# Side-chain choices in a minibinder against a UPF0102 protein

The target is the UPF0102 protein SAMN05421630_102409 from Actinomycetota, or possibly one domain of it. The binder is a helical miniprotein of 88 residues.

Target sequence: MAPQRGKTGDPRKALGRRGEELAAEHLREQGLVILSRNWRCGEGELDIVATDRKRLIVCEVKTRSGEGYGTPAESVTDDKAARIRRLATRWLIEFKVAWCPVRFDVVAVECVAEEKPRIRHFRGAF

Starting binder sequence: MLEDVYEEVMKDFTEEEKRIGEEHLKLVKKELKKEDVENMDAKELMNIMFDIARKEIKENPDYEDALTLLLSSLAQYPSEKLLEAVRQ

Co-folded model of the target and the binder:
């Protein structure tokens, strides 16, 4: 169950939605089938769950409105990685999909005003 | 031995989580007696483990957190060693 959004025009929520849409389009262009978006359970949320028909691809989407700084775009903390792995396991328990290996990716989307978005896809980031 | 794998993956589990995981192990071993473990691949084994967990959660919803942790840990265990443990 997704929370109610803020009002139309909230720049941060609109940026996140755009980034996720761009990430989903990118994954489809790579031949992946999207199975879930913004799936939530009590422990947290999975941004995108996809498949290449042999494995599950769980993709964390990082969206920025400018070029990155500091922490590398592909990095996920150990604690967050563990939580995402548990969430992927809950996803597999909940849905009637036969078990398959899971790969964990990061898609970094950089949306700079009046420029084409830049997408970096880090396969097996964690 | 499959018991050794469960002990290793559960080493930092709480006592309640270990109890629940040991119940899962017993059910898995019972189901594997019906299976051709020498010809089983990792996907078949993991499906059995997940199916049993789903049944346990249906009967005992309070088990979900513990079984999720267990299954996540088992999914990260090297597949070849897991299969070897089942075949011993």

The site on the target has a helical part, where T89, L92 and I93 lie alongside the positively charged R85, R86 and R90, and a loop made of K96, V97, A98 and W99. Binder helix 3 faces the loop and the neighbouring hydrophobic residues, while helix 4 faces the arginine-rich stretch. All complexes here are modelled, so structures and binding outcomes alike are predictions rather than measurements.

Each variant makes one substitution in the template, meaning the best design so far, and is compared with it.

## 1. T68→Q

T68→Q, in binder helix 4, is expected to hurt binding badly. The threonine rests against target R86, T89 and R90, whereas the glutamine variant cannot be placed reliably on the target. A longer, flexible polar side chain probably fits poorly in a space suited to a short, branched one.

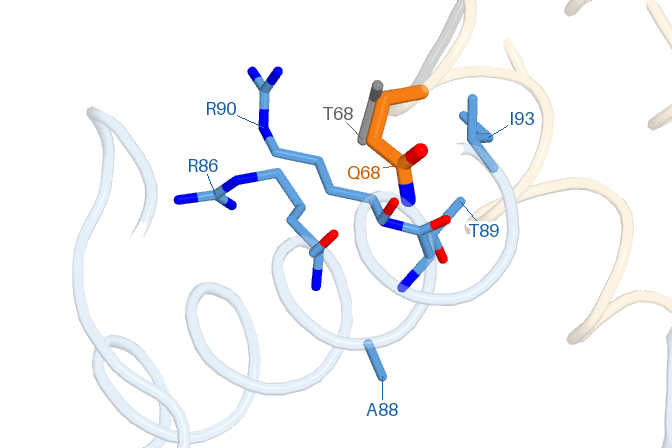
T68→Q overlaid on the template's pose, with the old side chain in gray, the new one in orange and target R86, A88, T89, R90 and I93 in blue. Throughout, dashed lines are the polar contacts of just the one model drawn; the description keeps to bonds found in a majority of the models.

## 2. M46→I

In helix 3, M46→I is expected to hurt. Methionine lies against target W99, and with isoleucine the binding arrangement becomes uncertain. Both are hydrophobic, so shape may be the issue: an unbranched chain can adapt to an indole ring more readily than one that branches next to the backbone.

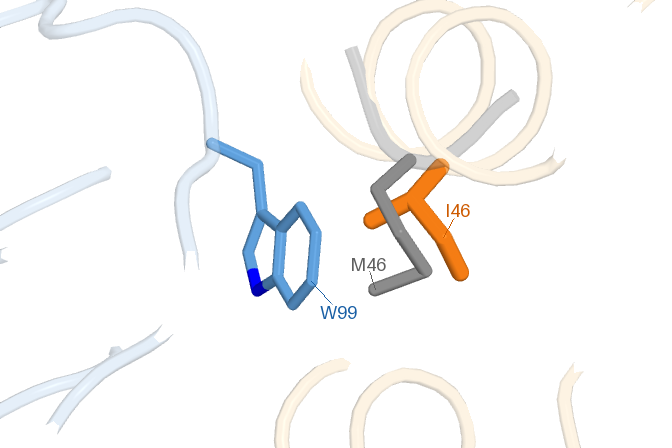
M46→I beside target W99.

## 3. A42→I

A42→I, also in helix 3, is expected to help greatly. Alanine makes no consistent contact with the target, and isoleucine only grazes W99. Elsewhere, binder N47 gains contact with target A98, while binder S72 loses contact with target T89.

These small changes hardly explain so large a gain. The bigger hydrophobic side chain may support the binder's own packing near the loop. This variant becomes the template.

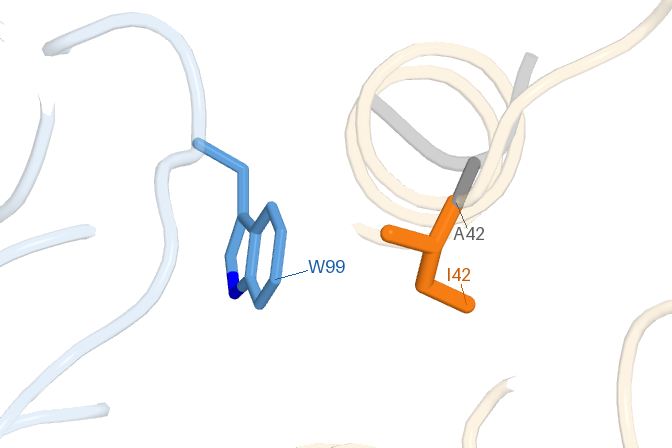
A42→I with target W99.

## 4. S72→Q

The helix 4 substitution S72→Q is expected to hurt. Serine touches target R86, and glutamine reaches R85 and T89 as well. Broader contact is not necessarily better contact: confining a long polar side chain and stripping away its water may cost more than it returns. S72 stays.

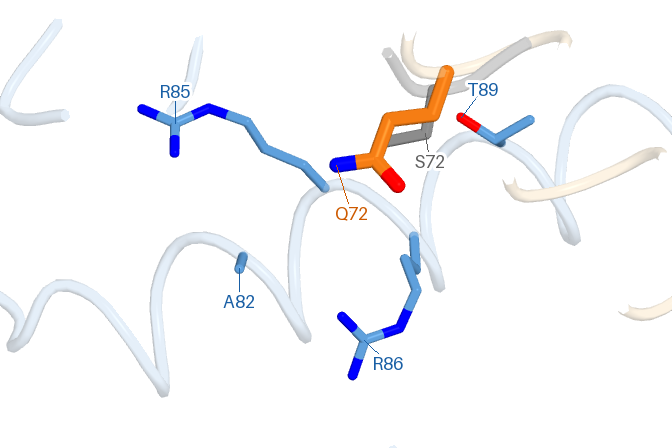
S72→Q near target A82, R85, R86 and T89.

## 5. N47→D

N47→D, in helix 3, is expected to hurt severely. Asparagine sits against target A98 and W99 and hydrogen-bonds to the W99 backbone. With aspartate, no dependable complex emerges. The two are nearly the same size, which suggests that the trouble lies in exchanging a neutral amide for a charged group that cannot donate a hydrogen bond.

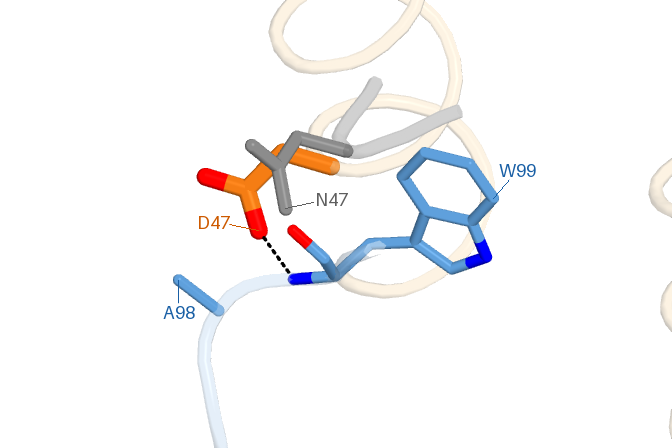
N47→D next to target A98 and W99.

## 6. T68→V

Back in helix 4, T68→V is expected to help. Valine meets the same target residues as threonine, R86, T89 and R90, and binder Q76 gains a hydrogen bond to target R85.

Unlike glutamine, valine keeps the compact, branched shape, replacing a hydroxyl with a methyl. That plausibly suits the methyl of T89 and the hydrocarbon stems of the arginines. The template now carries both I42 and V68.

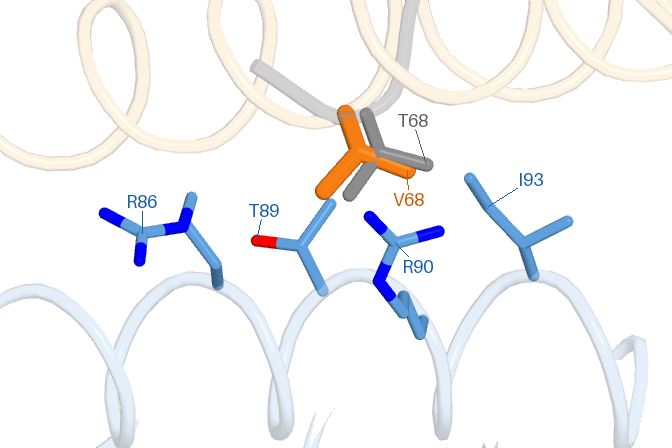
T68→V among target R86, T89, R90 and I93.

## 7. Q76→M

Further along helix 4, Q76→M is expected to hurt considerably. Glutamine both touches target R85 and hydrogen-bonds to it, while methionine keeps only the touch. The polar interaction is probably what matters, since sulfur is a poor replacement for an amide oxygen as an arginine's partner. Q76 is retained.

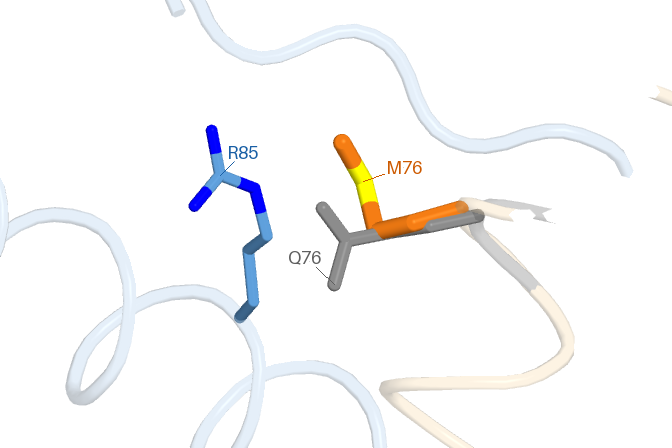
Q76→M alongside target R85.

## 8. F50→H

F50→H, in helix 3, is expected to hurt binding. Phenylalanine spans target T89, L92, I93 and W99, bridging helix and loop. Histidine keeps L92 and W99 but gives up T89 and I93. Its more polar ring is likely a poorer match for this largely hydrophobic patch.

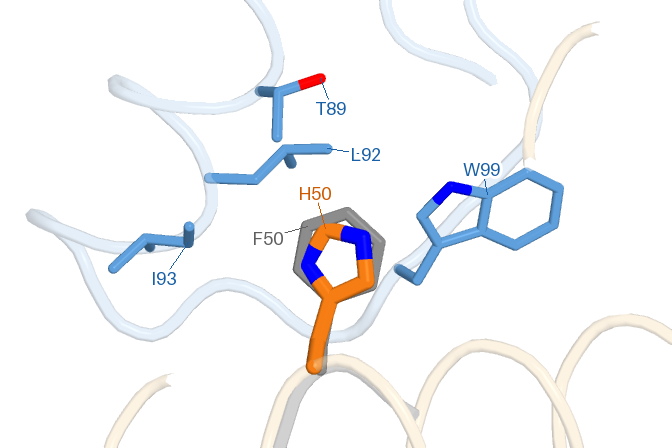
F50→H with target T89, L92, I93 and W99.

## 9. N47→F

The substitution N47→F is expected to hurt a great deal. Where asparagine fits against target A98 and W99, phenylalanine leaves the binder without a well-defined position. Its ring cannot reproduce a side-chain hydrogen bond to the W99 backbone, and it may also be too bulky so close to the loop.

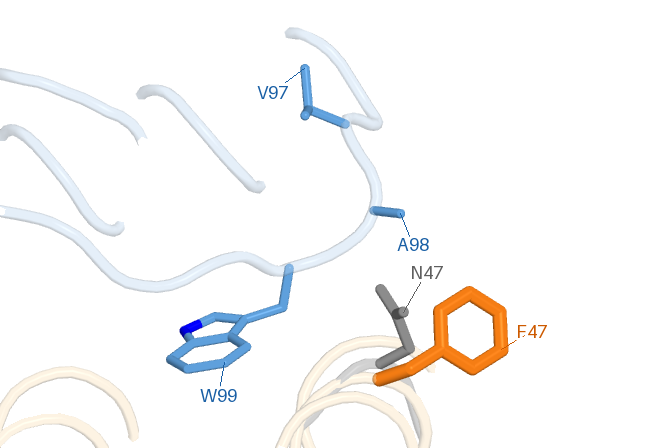
N47→F beside target V97, A98 and W99.

## 10. N47→E

At the same position, N47→E is expected to hurt sharply. Glutamate nevertheless keeps the contacts with target A98 and W99, including the backbone hydrogen bond. The visible loss is elsewhere, between binder R54 and target K96, and it does not readily account for the size of the effect. Together with aspartate, the result suggests that negative charge is poorly tolerated here.

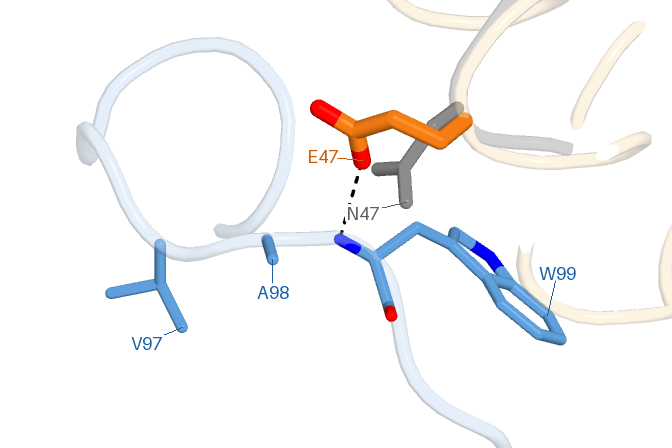
N47→E near target V97, A98 and W99.

## 11. K43→Q

K43→Q, in helix 3, is expected to make little difference. Lysine leans on target W99; glutamine does too, and adds a hydrogen bond to its backbone. The new bond may merely replace one with water, bringing little net benefit. The template keeps K43.

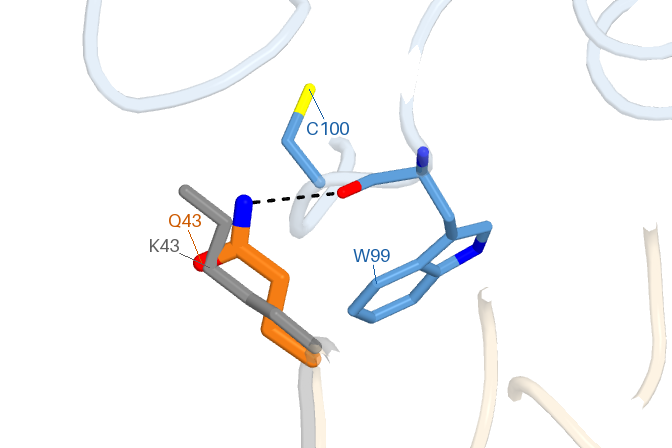
K43→Q with target W99 and C100.

## 12. N47→I

N47→I is expected to hurt markedly. Isoleucine still touches target W99 but loses asparagine's hydrogen bond to that backbone and its contact with A98. Binder R54 also loses its hydrogen bond to the backbone of target I93. With acidic, aromatic and aliphatic replacements all faring poorly, position 47 appears to need a small, neutral hydrogen-bonding group.

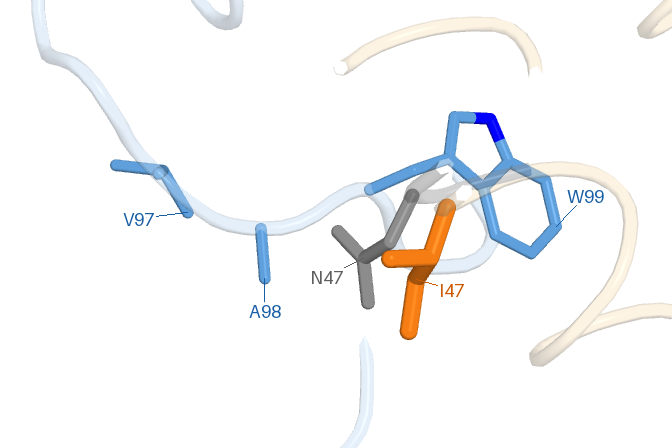
N47→I next to target V97, A98 and W99.

## 13. F50→W

Enlarging the ring with F50→W is expected to hurt badly. Phenylalanine nestles among target T89, L92, I93 and W99, but the tryptophan variant has no trustworthy docked arrangement. The double ring may simply exceed the room between the target's helix and loop.

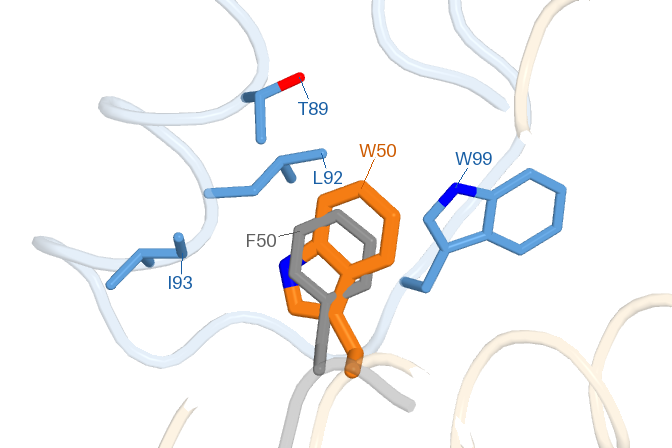
F50→W among target T89, L92, I93 and W99.

## 14. I42→L

With I42→L, binding is expected to stay about the same. Leucine makes fuller contact with target W99, which isoleucine only brushes. Since that brings no clear gain, the advantage over alanine may come from hydrophobic bulk more than from direct contact. I42 remains in the template.

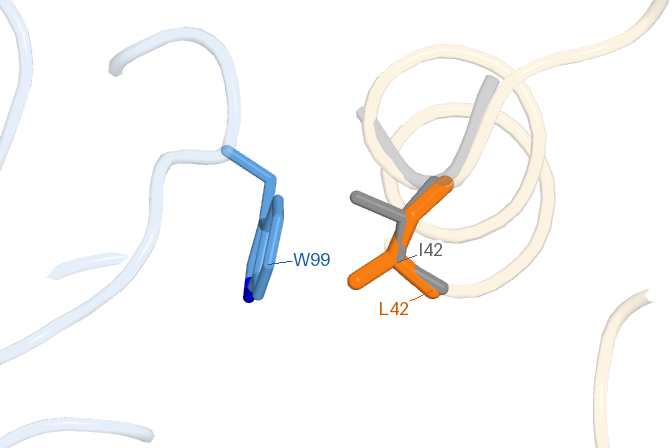
I42→L beside target W99.

## 15. F50→L

F50→L is expected neither to help nor to hurt appreciably. Leucine keeps target I93 and W99 but no longer reaches T89 or L92. Binder K43 also loses contact with target W99, and binder R54 loses its contact and hydrogen bond with target I93.

These losses do not explain an unchanged outcome. Comparison with histidine and tryptophan suggests that being nonpolar and not oversized matters more than being aromatic. F50 is kept.

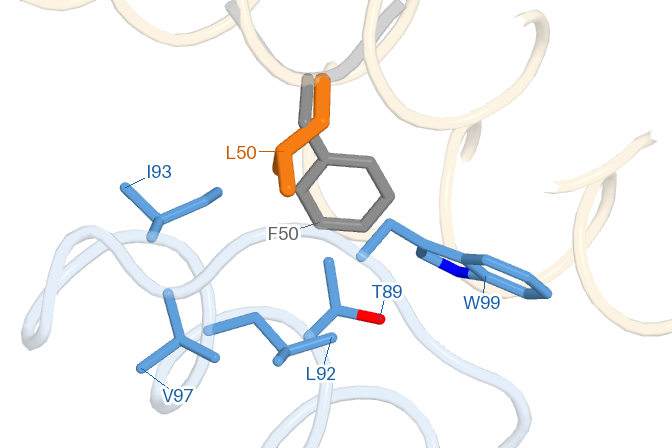
F50→L with target T89, L92, I93, V97 and W99.

## 16. R54→F

In helix 3, R54→F is expected to hurt severely. Arginine hydrogen-bonds to the backbone of target L92, I93 and V97 and lies along I93 and K96. Phenylalanine preserves the packing but none of those bonds, and binder N47 loses its packing against target A98 and W99. Arginine probably anchors this region by donating hydrogen bonds to carbonyls exposed where the target helix ends.

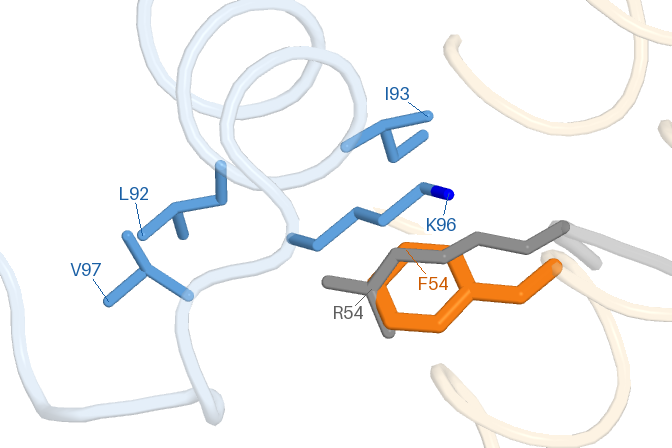
R54→F near target L92, I93, K96 and V97.

## The resulting design

The best design overall combines A42→I and T68→V. It is predicted to bind far better than the starting design, and its interface is modelled with confidence.

Final binder sequence: MLEDVYEEVMKDFTEEEKRIGEEHLKLVKKELKKEDVENMDIKELMNIMFDIARKEIKENPDYEDALVLLLSSLAQYPSEKLLEAVRQ

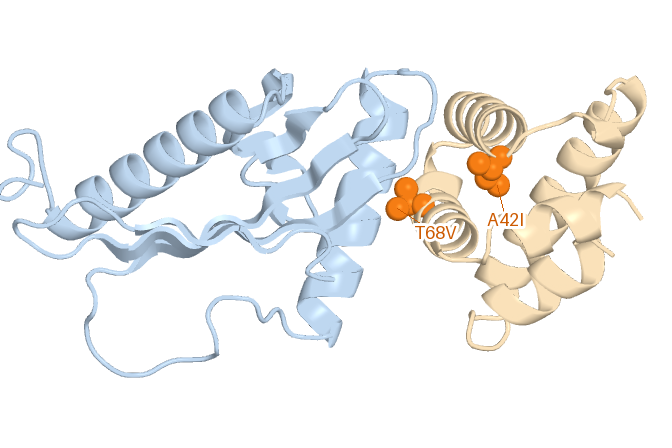
The whole final complex, with the target in pale blue, the binder in pale orange and the substituted side chains I42 and V68 as orange spheres.

## What this target wants from a binder

Around target L92, I93 and W99, the predictions favor hydrophobic side chains of suitable shape: phenylalanine or leucine at binder position 50, methionine over isoleucine at 46, and isoleucine or leucine over alanine at 42. Either lysine or glutamine serves at 43. They also favor binder N47 and R54, which hydrogen-bond to the target backbone in and just before the loop.

Along the target's arginines, the predictions favor a compact valine at binder position 68, a small serine at 72 and a hydrogen-bonding glutamine at 76. Binder E64 and D65 form salt bridges with target R90, and binder I57 and L71 cover target I93, although no variant tests these positions.

The predictions argue against glutamine at 68 or 72, a polar or oversized ring at 50, negative charge at 47, and hydrophobic replacements for the hydrogen-bonding side chains at 47, 54 and 76.